The binder covered a broad, mixed surface on the RelE/ParE family plasmid stabilization protein from Parabacteroides. Target helices offered nonpolar side chains interspersed with lysine and arginine, a strand added tryptophan and valines, and the surrounding loops were rich in aromatic and basic residues.

Target sequence: MKIKWSKQAEIVLDEVIQYGELTFGTKATTKLILRIEQCCSLLAIYPRMGNIEPLLCDLDKEYRSWVVHKHYKIIYVIYEAQDEIYIVDLWDTRQEPDKLILFK

The starting minibinder, 91 residues long: MSFKEEIEELAKEAKEKIEKLDLSDIDKKEIIDIVEFLAETYIDDEYDDQKPEKQEPYPEERRKQAYNYLMNAIDYLAKELKERRKKRKKQ

Computed backbone of the complex, before any changes:
């Protein structure tokens, strides 16, 4: 399957990268980027490996989540007809659930 | 015992579970490699954006979540690899 990131998820990813380069250096931040890329590669092979997200189970779409870092998970939807995994958010697991972009 | 050491013990337990599965050695190795990668998610300290002085005592739920994350992945992958093998035989 193809991986596509929403504009909002890309913004959050860019913020995580910029914070990491300023705070932990380029080596640590590059390792995180490569980990996220490897996680996406696994989801492209195994789209349903991520669990259905319980906080989002009442919505019109089947949102799934996948842990990419001890503090972050991706929230995504499978679009079977487009052969696509659509990443809707990069979510900090320490923040309150009502701050998730989908609940604005 | 540190959270890192607990995750390493969970990964070892997960590998022992995988070795007992009714799968080929190639499929077992694929699941093991993925589980090792997933366990590294919790162990890697290099990107550690934190306020450690405000962290709660060791939440038992965090350890259970890591355990469930690894074990659910094993169960899913074991089932998926069996299904994909069946499809190849039908061709």
């Amino acid at each position: 399957m193809k991986i596509k990131w929403s504009k909002q998820a890309e913004i959050v990813l860019d913020e995580v990268i910029q914070y990491g380069e300023l705070t932990f250096g380029t080596k640590a931040t590059t390792k995180l980027i490569l980990r996220i890329e490897q996680c996406c590669s696994l989801l492209a092979i195994y789209p349903r490996m991520g669990n259905i997200e319980p906080l989002l189970c009442d919505l019109d779409k089947e949102y799934r989540s996948w842990v990419v870092h001890k503090h972050y998970k991706i929230i995504y939807v499978i679009y079977e007809a487009q052969d696509e995994i659509y990443i809707v958010d990069l979510w900090d697991t320490r923040q309150e659930p009502d701050k998730l972009i989908l609940f604005k | 015992m540190s959270f890192k050491e607990e995750i390493e013990e969970l990964a070892k337990e997960a590998k022992e579970k995988i070795e007992k599965l009714d799968l080929s050695d190639i499929d077992k190795k694929e699941i093991i490699d993925i589980v090792e990668f997933l366990a590294e998610t919790y162990i890697d300290d290099e990107y550690d954006d934190q306020k450690p002085e405000k962290q709660e005592p060791y939440p038992e739920e965090r350890r259970k979540q890591a355990y469930n994350y690894l074990m659910n992945a094993i169960d899913y992958l074991a089932k998926e690899l069996k299904e994909r093998r069946k499809k190849r035989k039908k061709q």

All structures and effects on binding described here were predicted by computation, and none was measured in an experiment.

The binder's second helix lay against target Arg35, Leu42 and Trp66, while its third helix covered target Tyr46, Met49 and part of the strand. The loop between them set binder Tyr47 and Asp49 beside target Phe24, amid a network of polar contacts. Each design made one swap in the template, the best sequence up to that point, which at first was the starting minibinder.

L81I made no appreciable difference to predicted binding. Leu81, in the binder's third helix, had rested against target Tyr46, and isoleucine only grazed that ring. Several other binder residues also covered Tyr46, which may have made this contact dispensable.

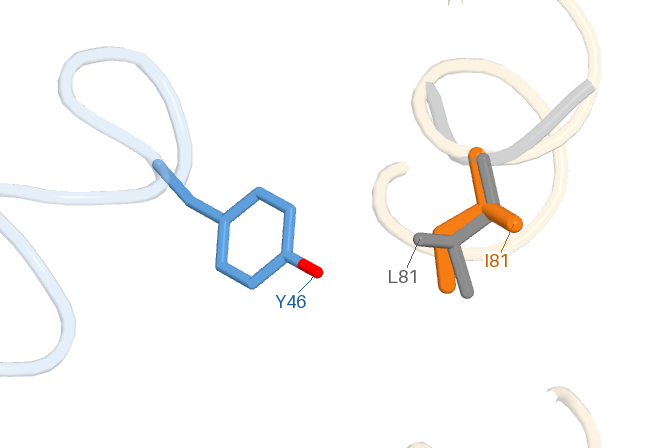
L81I beside target Tyr46, with the old side chain in gray, the new one in orange and the target in blue. Each close-up shows one of several predicted models, with close polar atoms joined by dashes; a bond that most other predictions lack is treated as absent in the text.

E40H came out level with the template. Histidine gave up the second-helix glutamate's salt bridge to target Arg35 and hardly reached the arginine. Binder Asp44 formed a bridge to Arg35 instead, a plausible source of compensation.

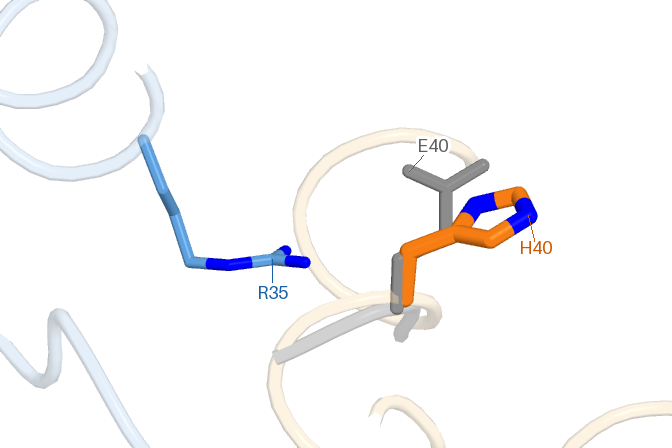
E40H and target Arg35.

R84Y was predicted to bind worse. From the third helix, binder Arg84 had hydrogen-bonded to the backbone of target Ile45 and lain along Tyr46. Tyrosine held no lasting contact, and binder Leu81 also lost touch with Tyr46. A rigid ring probably could not follow the path of the long, flexible arginine.

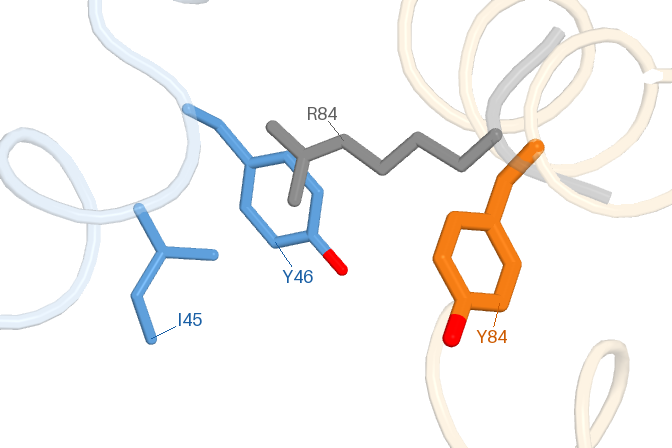
R84Y with target Ile45 and Tyr46.

With F37I, the prediction was essentially unchanged. The second-helix phenylalanine had spread across target Arg35, Gln38, Cys39 and Leu42, whereas the smaller isoleucine met only Gln38. Gains elsewhere may have offset this, including binder Ile34 against target Tyr46 and a salt bridge from binder Asp44 to target Arg35.

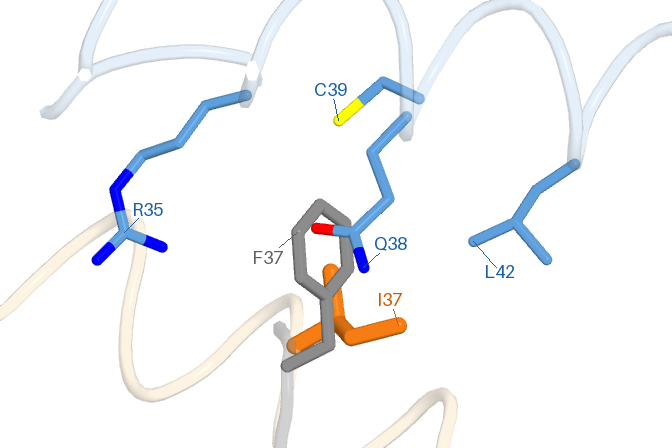
F37I facing target Arg35, Gln38, Cys39 and Leu42.

Q50N was predicted to bind about as well as the template. Gln50, in the binder's loop, had only brushed target His71, and the shorter amide just as lightly brushed Arg94, so little was exchanged.

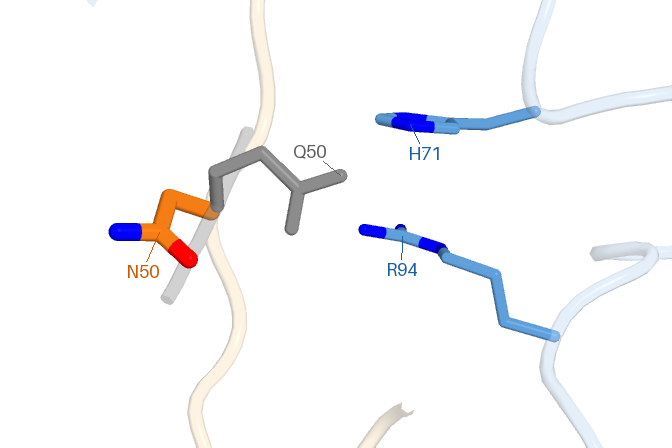
Q50N near target His71 and Arg94.

D44Y neither stabilized nor destabilized the modelled complex. The loop aspartate's salt bridge to target Lys31 gave way to a tyrosine that leaned on Lys31, Arg35 and His69 and hydrogen-bonded to the backbone of target Ala28. The wider coverage apparently only balanced the loss of the charge pair and of some neighboring contacts.

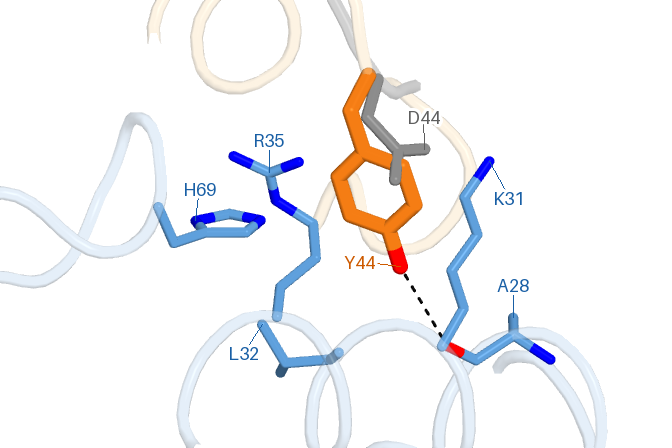
D44Y among target Ala28, Lys31, Leu32, Arg35 and His69.

Q50H left predicted binding where it was. Histidine found no consistent partner on the target, suggesting that the glutamine's faint contact with target His71 had counted for little.

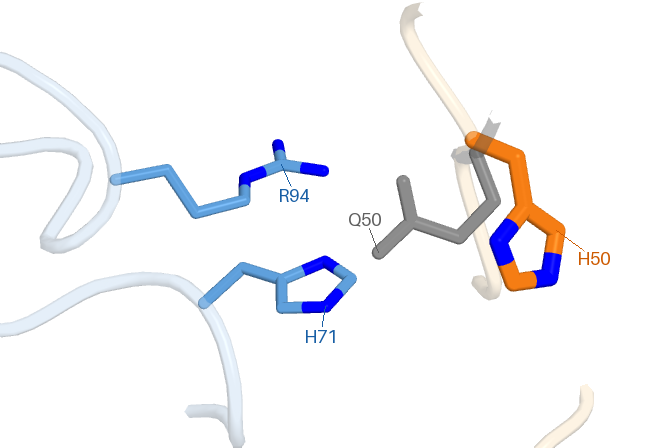
Q50H with target His71 and Arg94.

F37M finished even with the template in the prediction. Flexible and nonpolar, methionine retained the ring's contacts with target Gln38, Cys39 and Leu42, though not with Arg35. Binder Asp44 again paired with Arg35, and binder Ile34 reached target Tyr46 and Met49. Like isoleucine, methionine indicated that position 37 did not require an aromatic ring.

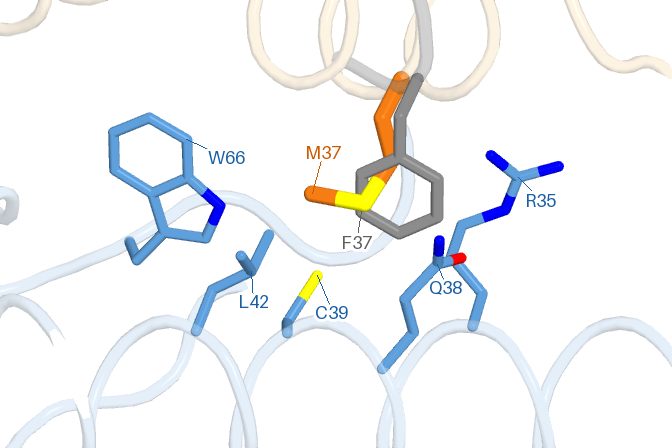
F37M with target Arg35, Gln38, Cys39, Leu42 and Trp66.

E46D had no clear effect on computed binding. Shortening this loop side chain preserved its contact with target Ala28 but broke its salt bridge to Lys31. That lysine still had binder Asp44 as a partner, which may have been enough.

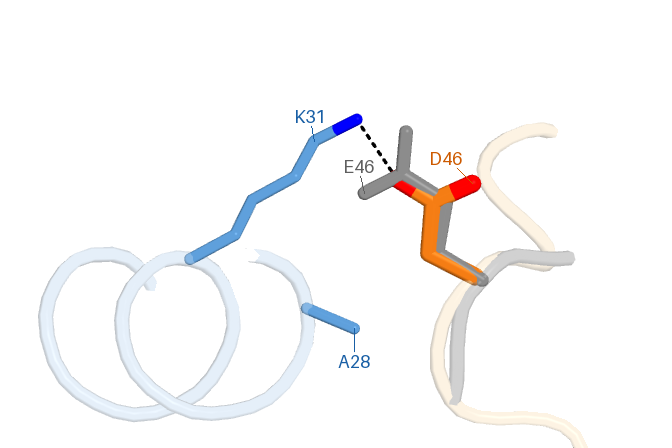
E46D beside target Ala28 and Lys31.

Y69I also tied with the template. The third-helix tyrosine had covered target Trp66 and Val67 and hydrogen-bonded to the Val67 backbone, while isoleucine scarcely reached Val67. Binder Ile34 gained contacts with target Tyr46 and Met49, but the contacts did not clearly explain why such a loss was tolerated.

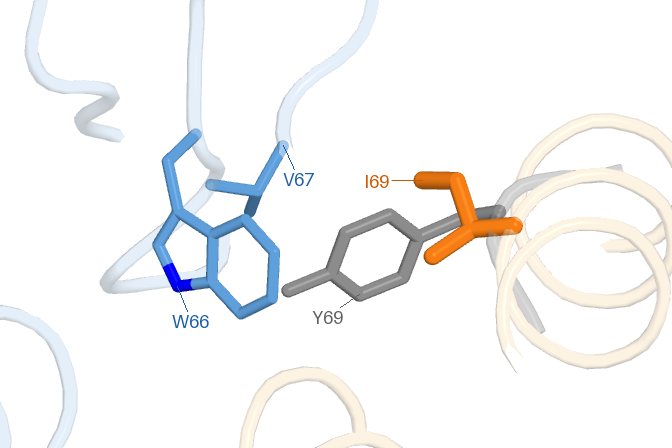
Y69I next to target Trp66 and Val67.

R84I was predicted to destabilize the complex. Isoleucine's side chain could not donate the hydrogen bond to the backbone of target Ile45, and contact with target Tyr46 vanished at both binder positions 84 and 81. An aromatic and an aliphatic replacement had now fallen behind in the same way, pointing to a need for arginine's reach and polar tip.

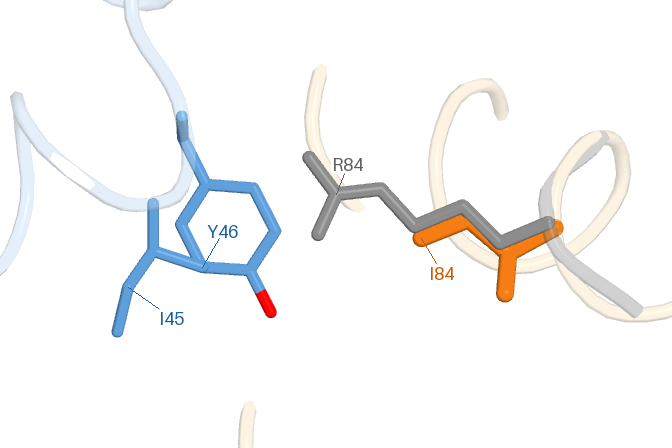
R84I with target Ile45 and Tyr46.

K54Y came out ahead in the prediction and became the template. The binder's loop lysine had made no sustained contact, but tyrosine settled against target Asp92, Arg94 and Gln95. Binder Lys51 also gained a salt bridge to Asp92 and contact with Arg94, and binder Asp49 drew against target Tyr72. The ring probably helped by extending the interface, and removing a positive charge near Arg94 may have contributed.

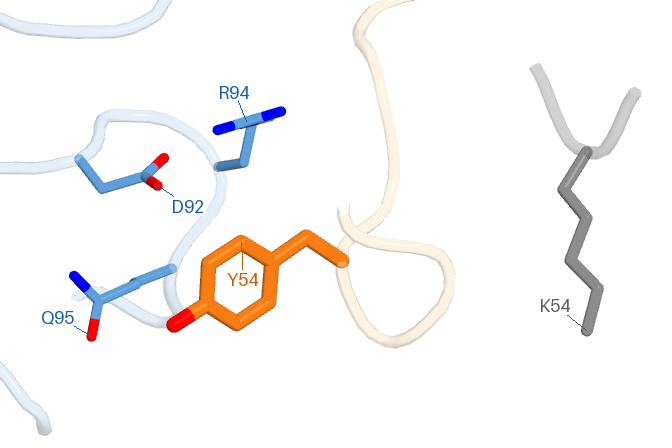
K54Y with target Asp92, Arg94 and Gln95, the old binder laid onto the new pose.

L77W, made on the template that now carried Tyr54, was predicted to bind worse. Tryptophan kept the third-helix leucine's contacts with target Tyr46 and Met49 and added Trp66. However, binder Ile34 parted from target Leu42, and binder Tyr69 lost a hydrogen bond to Trp66. The bulky indole may have disturbed its neighbors' fit by more than its extra contact was worth.

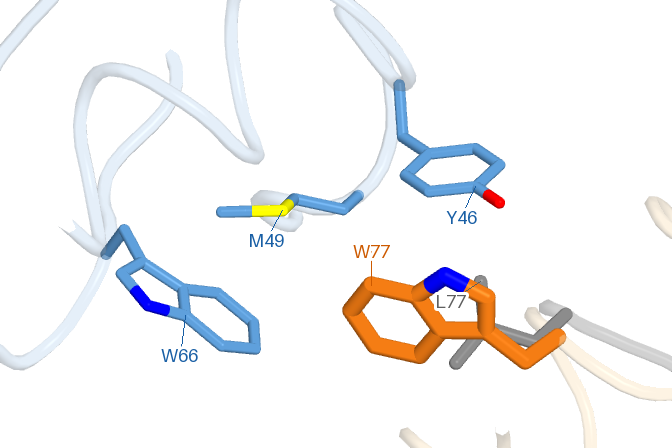
L77W among target Tyr46, Met49 and Trp66.

T41A left the predicted stability of the complex about the same. The second-helix threonine had hydrogen-bonded to target Arg35 and touched His69. Alanine instead sat against target Val68 and made a main-chain hydrogen bond with the backbone of Lys70. Binder Ile34 and Leu38 gained nonpolar contacts while binder Asp44 let go of target Lys31, in what looked like an even trade.

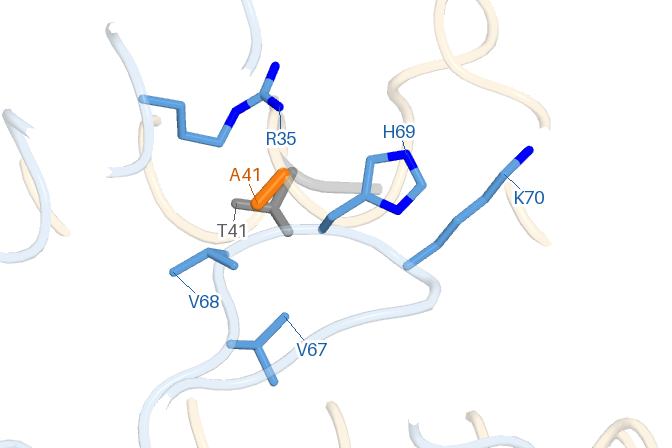
T41A with target Arg35, Val67, Val68, His69 and Lys70.

Q50G came out behind in the prediction. In this template the glutamine only skimmed target Tyr19 and Arg94, and glycine made no regular contact. More tellingly, adjacent binder Asp49 lost its hydrogen bonds to target His71 and Tyr72, although binder Tyr47 and Asp48 picked up contacts. Since asparagine and histidine had been tolerated on the earlier template, the likely cost was glycine's backbone freedom, which could let the loop shift.

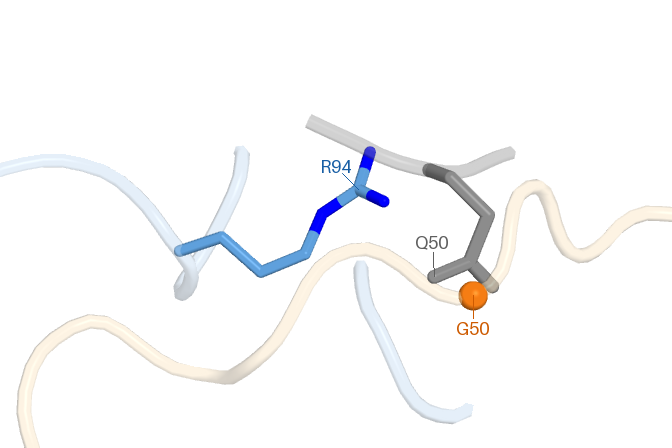
Q50G near target Arg94.

For E56K, the prediction was a less stable complex. In the template, binder Glu56 reached from the loop to hydrogen-bond with target His71 and form a salt bridge with Arg94. Lysine did neither, and binder Asp49 lost its hold on target Tyr72. A positive charge was probably a poor match for this basic patch.

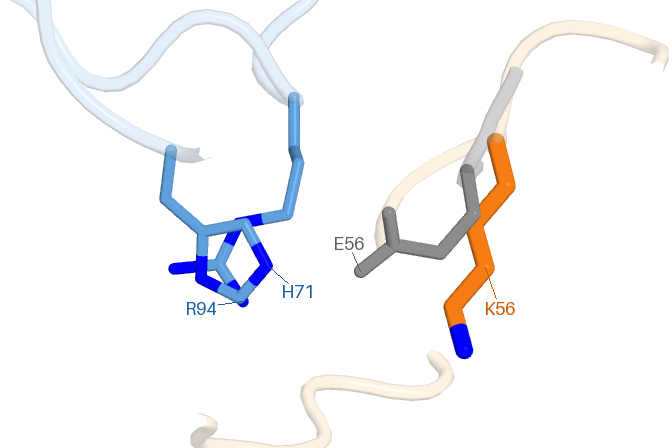
E56K with target His71 and Arg94.

D49Y was predicted to bind worse than the template. The loop aspartate had hydrogen-bonded to target His71 and Tyr72 and paired with Arg94. Tyrosine stayed against target Tyr19 and Tyr72, and its backbone still bonded to Arg94, but the side-chain polar network was gone. The salt bridges from binder Asp48 to target Lys70 and from binder Lys51 to target Asp92 disappeared too. The small carboxylate seemed worth keeping despite its closeness to the like charge of Asp92.

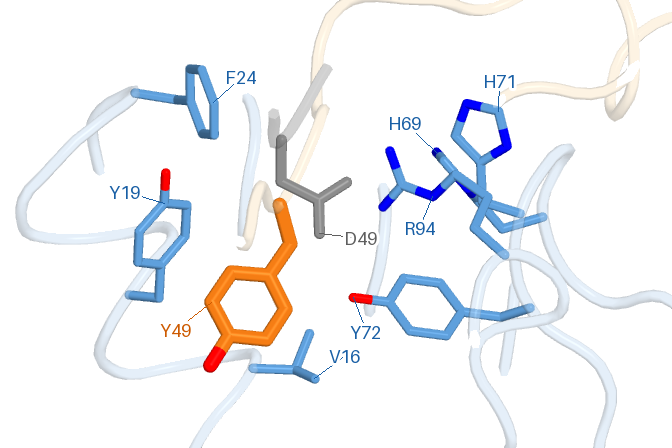
D49Y among target Tyr19, Phe24, His71, Tyr72 and Arg94.

R62Y was predicted to bind better, and the swap was kept. Arg62, in the binder's third helix, had placed a positive charge close to target Lys70. Tyrosine instead lay against that lysine and hydrogen-bonded to target His71. Binder Asp48 and Glu56 lost some close packing but retained their salt bridges. Relief of repulsion and the new contacts could both have helped, and this swap did not separate them.

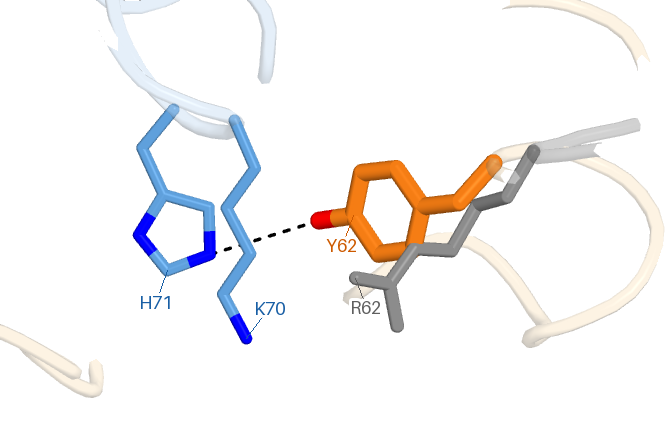
R62Y beside target Lys70 and His71.

The best design overall was K54Y+R62Y, which was predicted to bind better than the starting minibinder and had a confidently modelled interface.

Final sequence: MSFKEEIEELAKEAKEKIEKLDLSDIDKKEIIDIVEFLAETYIDDEYDDQKPEYQEPYPEEYRKQAYNYLMNAIDYLAKELKERRKKRKKQ

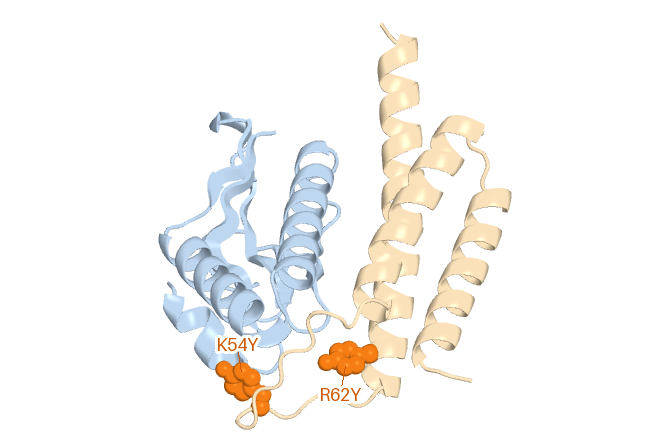
The whole final complex, with the target in pale blue, the binder in pale orange and the side chains of K54Y+R62Y as orange spheres.

The predictions favored a binder that met the target's Lys70, His71 and Arg94 patch with acids and tyrosines: carboxylates at binder positions 49 and 56, and tyrosines at 54 and 62. Around target Tyr46, they favored arginine at binder position 84, able to reach the Ile45 backbone, and the moderate nonpolar bulk of leucine at 77. Binder Tyr47, lodged among target Val16, Gly20, Phe24 and Leu32, and binder Tyr76, against target Tyr46, Arg48 and Met49, also appeared to carry the interface, though neither was swapped.

Binder positions 37, 40, 41, 44, 46, 69 and 81 accepted the single swaps tried without predicted gain, and position 50 accepted other polar side chains. The changes to avoid, by these predictions, were glycine at 50, a positive charge at 56, a large ring in place of Asp49 or Leu77, and the loss of Arg84.